Mutations in a nanobody directed at a Pseudomonas chemotaxis protein

The target was a chemotaxis protein from Pseudomonas, possibly a single domain of it. The site was largely helical, with a hydrophobic patch flanked by charged side chains.

Target sequence: MTQKEQQLTELLTLTSRSITHMTAAMTALSFDLLRSNDPGVRSAGTRMISRLEAVSKELDQQWALISELTGVPEPTRADAVEEVQLHSAS

Starting nanobody (VHH) sequence: EVQLVESGGGLVQAGGSLRLSCAASGFTLDRKVMTWYRQAPGKEREWVAAIFSTGYRAYADSVKGRFTISRDNSKNTVYLQMNSLKPEDTAVYYCNVLELLSEDELNEYWGQGTQVTVSS

All structures and binding outcomes here were computed predictions, with no experimental measurements behind them. Numbering is sequential along each chain and follows no antibody scheme. Target residues are labelled as such, and all others belong to the binder.

In the starting model, T35, W47, A50 and L98 surrounded target F31, while F52 in CDR2 lay against target T27, L52 and E53. In CDR3, E103 and E108 formed salt bridges with target R51 and R35, respectively. A script chose the mutations, and each step was made on, and compared with, the working design, meaning the best design so far.

1. Under F52R, E103Y and E108Y, predicted binding to the target was far worse. No reliable pose emerged, so the new contacts were unknown. The mutations put a charge in place of a packed aromatic ring and removed the acidic partners of target R51 and R35. Any of these could have contributed, and none was kept.

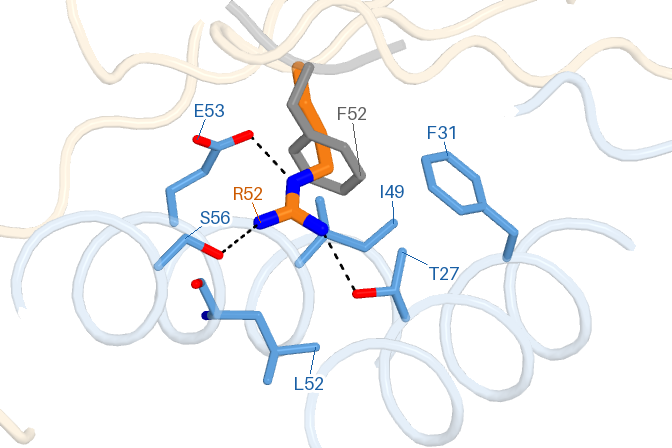
F52R near target T27, F31, I49, L52, E53 and S56, with the old side chain in gray, the new one in orange and target residues in blue. Throughout, dashed lines are the polar contacts of just the one model drawn; a bond that most other predictions lack is treated as absent in the text.

2. Adding T54Q to the binder made little difference to predicted binding. T54 in CDR2 had hydrogen-bonded to target S56 and rested against target S56 and K57. Glutamine kept only the lysine contact, but neighbouring S53 gained a backbone hydrogen bond to target E53, which may have offset the loss. The working design retained threonine.

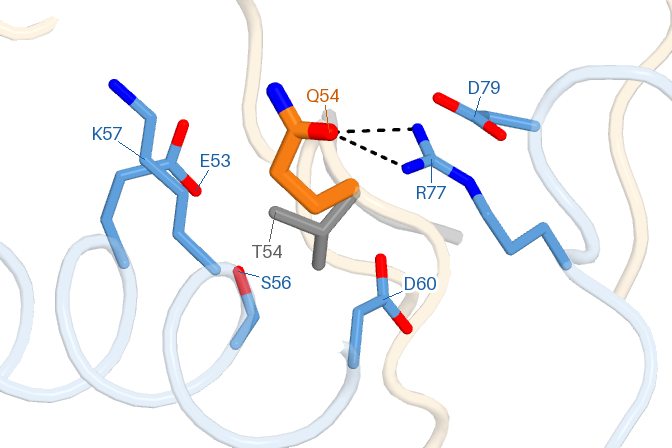
T54Q with target E53, S56, K57, D60, R77 and D79.

3. This step combined T35N, A50L, Y59N and E103D, which greatly worsened modelled binding and were discarded. The variant could not be placed with confidence. T35 and A50 had both touched target F31, so a more polar residue and a bulkier one may have disturbed the fit around that ring. Y59 had made no stable contact, and E103 had paired with target R51. The individual effects could not be separated.

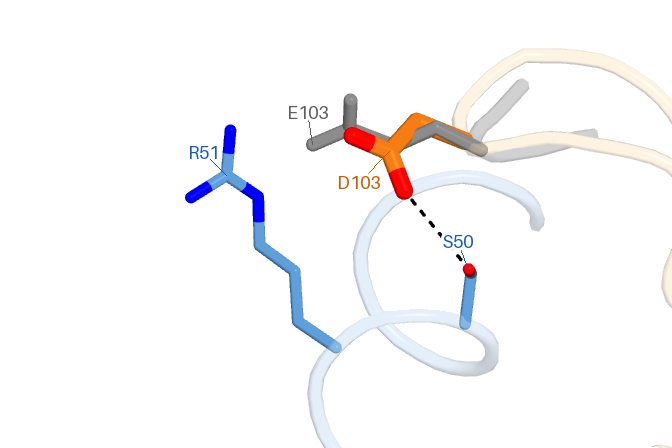
E103D with target S50 and R51.

4. With D104G, the computed association with the target seemed to hold. D104 in CDR3 had leaned on target R47, whereas glycine only grazed target S43, T46 and R47 in a shifted pose. The aspartate apparently contributed little, but without a gain the working design stayed as it was.

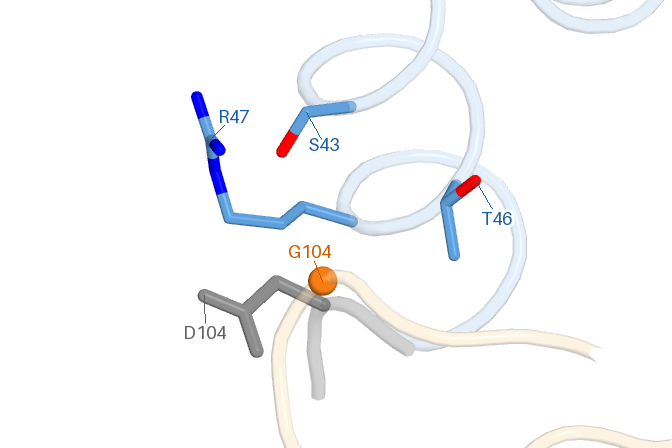
D104G with target S43, T46 and R47.

5. The D104L variant was expected to bind about as tightly as the working design, and was not adopted. The pose shifted, and leucine lay against target R47 as aspartate had. Since acidic, minimal and hydrophobic residues fared alike, position 104 appeared to need no negative charge despite the nearby arginine.

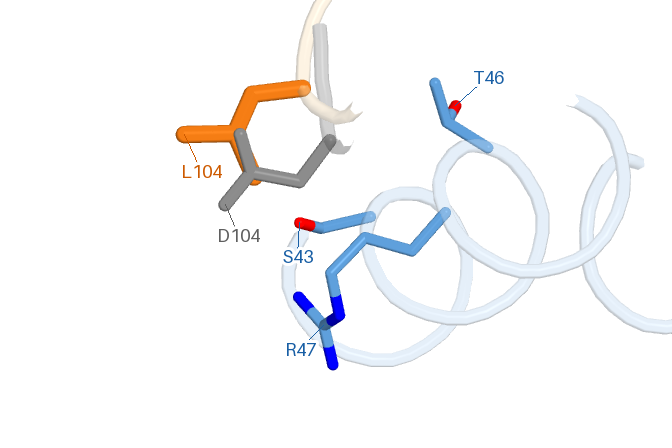
D104L with target S43, T46 and R47.

6. Under R31I, T54K, L100H and E108Q, predicted binding was worse, and the set was dropped. Positions 31 and 100 lost their contacts with target E53, the former only a faint one. K54 gave up the hydrogen bond to target S56 and scarcely reached target D60. Q108 only brushed target L34 and R42, and target R35 lost both its salt bridge and its contact with W110. In the shifted pose, V33 and Y37 engaged target F31 and the R45 backbone bonded to target R35, evidently without making up the loss.

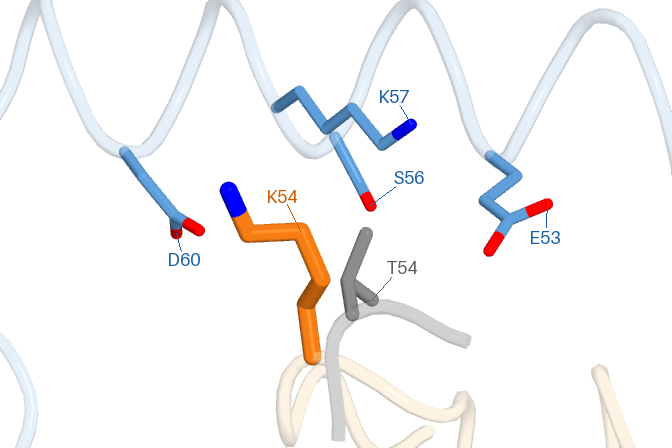
T54K with target E53, S56, K57 and D60.

7. Adding E103D alone left predicted binding about the same. The shorter aspartate lost the salt bridge to target R51 but preserved the backbone hydrogen bond to target S50. That salt bridge therefore seemed dispensable, and E103D by itself was unlikely to explain step 3. Glutamate remained in the working design.

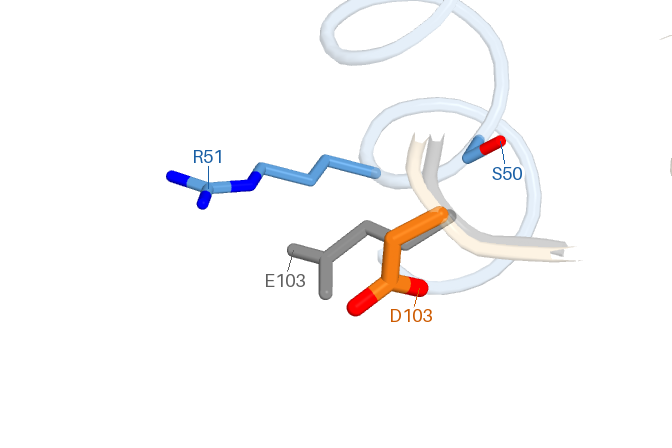
E103D beside target S50 and R51.

8. This step introduced E108P, which worsened modelled binding and was not kept. Proline made no lasting target contact, the pose shifted, and target R35 lost both the salt bridge and the packing of framework W110. Either the missing charge or proline's restriction of the backbone could have been responsible.

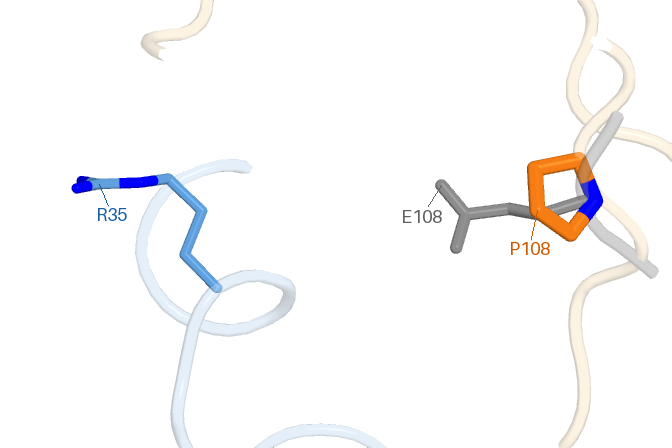
E108P with target R35.

9. With E108Y, the computed association deteriorated, so E108 stayed. Tyrosine found no steady partner, and W110 again parted from target R35 as the pose shifted. Framework E44 formed a replacement salt bridge to that arginine, which apparently did not suffice. Similar results from two such different residues pointed to the lost carboxylate as the common cause.

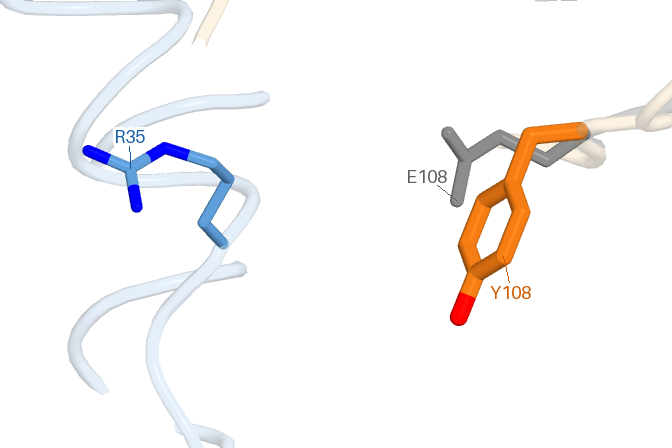
E108Y with target R35.

10. The variant carrying R31F, F52Y, S53G and A58Y was expected to bind far more weakly than the working design, and was set aside. It gave no dependable pose. R31 had lightly touched target E53, and S53 had hydrogen-bonded to it. F52 and A58 had both sat against target T27, where an added hydroxyl and a much larger side chain may have caused crowding, although no mutation was isolated.

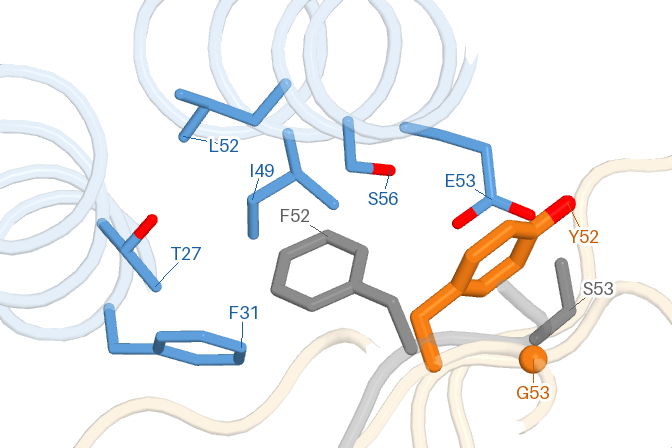
F52Y and S53G, with the variant laid onto the earlier design's pose, near target T27, F31, I49, L52, E53 and S56.

11. Under T54Q, G55N, Y56L and E105Y, predicted binding was better, and all four entered the working design. G55 had lacked a stable contact, but in the shifted pose N55 packed against target L59, W63 and T76 and hydrogen-bonded to target D60 and E74. Its amide could donate hydrogen bonds to these acids without bringing a like charge. Q54 bonded to target T76 in place of target S56. L56 lost tyrosine's bond to the backbone of target A24 but nestled against target T23, A24, L52 and S56, while position 105 still only grazed target T46. Elsewhere, S53 switched its hydrogen bond from target E53 to target D60, and W110 left target R35. The broader CDR2 contact plausibly explained the gain, though this step could not apportion it.

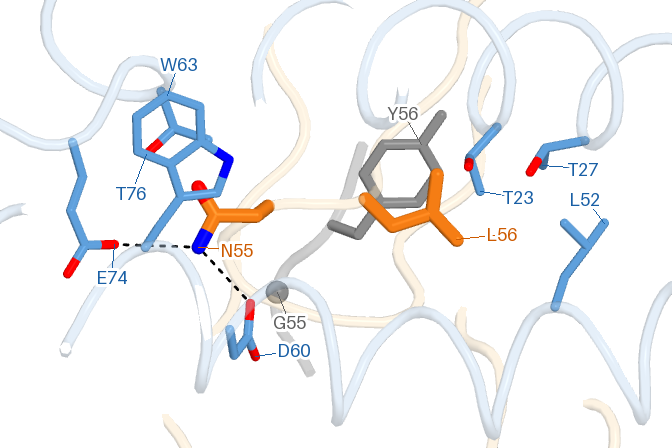
Y56L and G55N with target T23, T27, L52, D60, W63, E74 and T76.

12. Adding F52S made predicted binding much weaker. In the working design, the phenyl ring spanned target T27, F31, I49, L52 and E53. Serine offered only a hydrogen bond to target E53, and the binder took up a different pose. The ring probably anchored CDR2 on the hydrophobic patch, and it was retained.

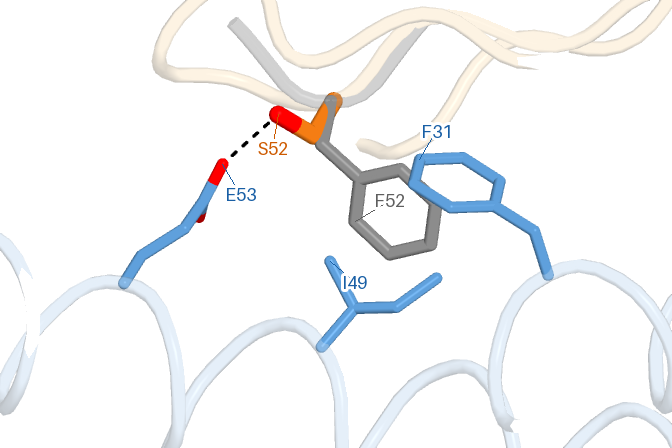
F52S, with the old binder laid onto the new pose, near target F31, I49 and E53.

13. This step combined V33L, L100E and L106N, which greatly worsened modelled binding and were rejected. V33 had only skimmed target F31 and I49, whereas leucine pressed against target L34, T46 and I49. Position 100 exchanged packing on target E53 for a salt bridge with target R47, and position 106 exchanged packing on target T46 for a hydrogen bond to target S43. These contacts belonged to a different pose, so they were no simple addition to the old interface. Repulsion between E100 and target E53 was one possible cause of the move.

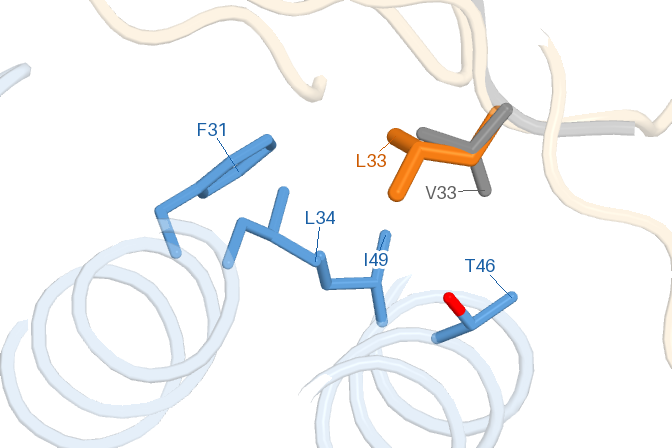
V33L, with the old binder laid onto the new pose, near target F31, L34, T46 and I49.

14. With N55D, L56I, A58Y and L106S, the computed association deteriorated sharply, and the working design was unchanged. No trustworthy pose was obtained. In the old pose, D55 would have faced the like charges of target D60 and E74, and I56 would have altered the fit near target T23. Y58 might have crowded target T27, while S106 offered less surface to target T46. A58Y had also featured in step 10, which made it suspect without establishing its role.

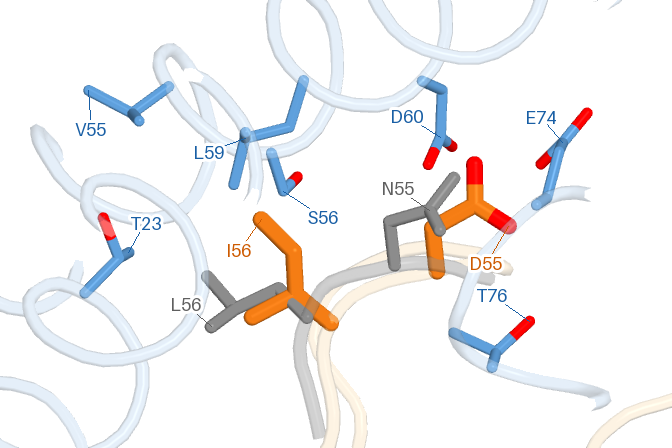
N55D and L56I, with the variant laid onto the earlier design's pose, near target T23, V55, S56, L59, D60, E74 and T76.

15. The N55G variant was expected to bind more weakly than the working design. Glycine lost the hydrogen bonds to target D60 and E74 and the packing around target W63, leaving a marginal contact with target R77. As the pose shifted, S53 bonded to target E53 again, and F52 moved from target F31 and I49 to target S56. This single reversal supported a contribution from N55 in step 11, and asparagine was kept.

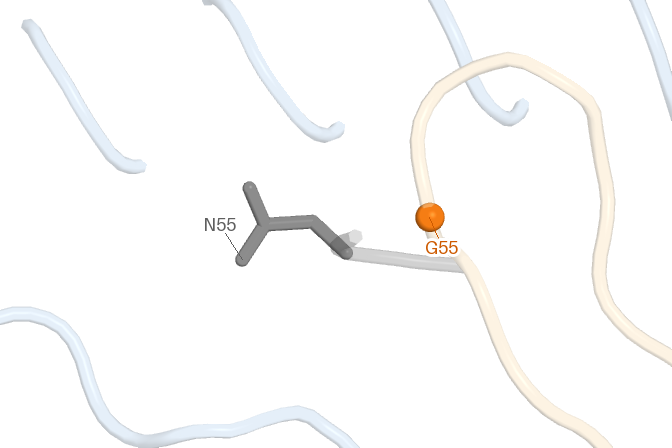
N55G, with the old binder laid onto the new pose and no target residue close enough to be drawn.

16. Under S53Y, predicted binding was better, and the mutation was carried forward. Serine had hydrogen-bonded to target D60 and the backbone of target S56. Tyrosine instead bonded to target E53 and lay along target E53, S56 and K57, while the Q54 backbone picked up target D60. F52 traded target F31 for target S56, and L98 lost target L34. The gain may have come from adding a broad ring while keeping a hydroxyl.

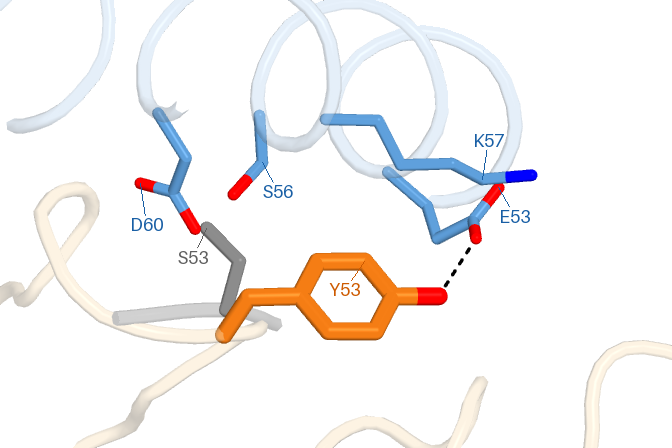
S53Y with target E53, S56, K57 and D60.

17. Adding K32R, T35S and Y105E made predicted binding tighter, and all three were kept. Position 32 had no steady target contact before or after, and S35 touched target F31 more lightly than threonine had. The restored E105, like tyrosine, barely reached target T46. Elsewhere, Q54 gained a hydrogen bond to target E74, and E103 lost a backbone bond to target R47. These contacts did not clearly explain the improvement.

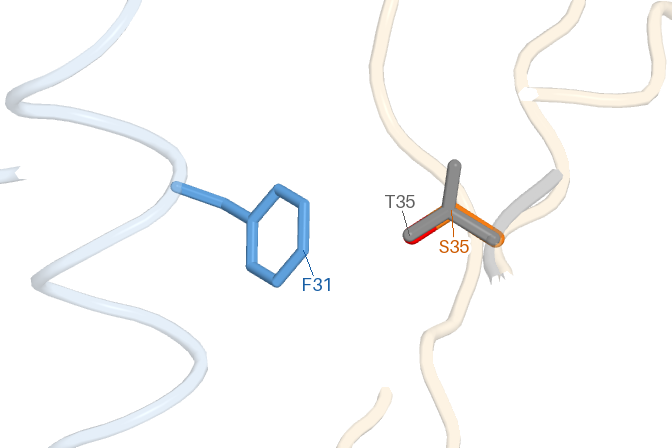
T35S with target F31.

The design from step 17 was the best overall and was predicted to bind far better than the starting nanobody, with a confidently modelled interface. It carried K32R, T35S, S53Y, T54Q, G55N and Y56L.

Final sequence: EVQLVESGGGLVQAGGSLRLSCAASGFTLDRRVMSWYRQAPGKEREWVAAIFYQNLRAYADSVKGRFTISRDNSKNTVYLQMNSLKPEDTAVYYCNVLELLSEDELNEYWGQGTQVTVSS

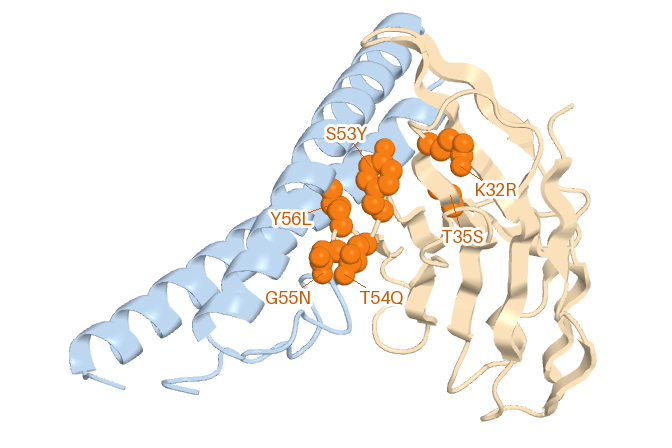
The whole final complex, with the target in pale blue, the binder in pale orange and side chains that differ from the start as orange spheres.

The predictions favored a binder with a hydrophobic centre and matched polar contacts on either side. At the centre, F52 covered target T27 and L52, with L56 and a small A58 alongside, while V33, W47, A50 and L98 enclosed target F31. On one side, the models preferred tyrosine at 53, against target E53 and K57, and the neutral amide of N55, bonded to target D60 and E74 beside target W63. On the other, they preferred an acidic residue at 108, paired with target R35. Position 104 was tolerant, and position 103 accepted a shorter acid.

The predictions argued against shrinking F52 to serine, removing the N55 side chain or giving up the charge at 108. Bulky residues at 50 or 58 and acids at 55 or 100 also appeared unfavorable, though they were tried only alongside other mutations.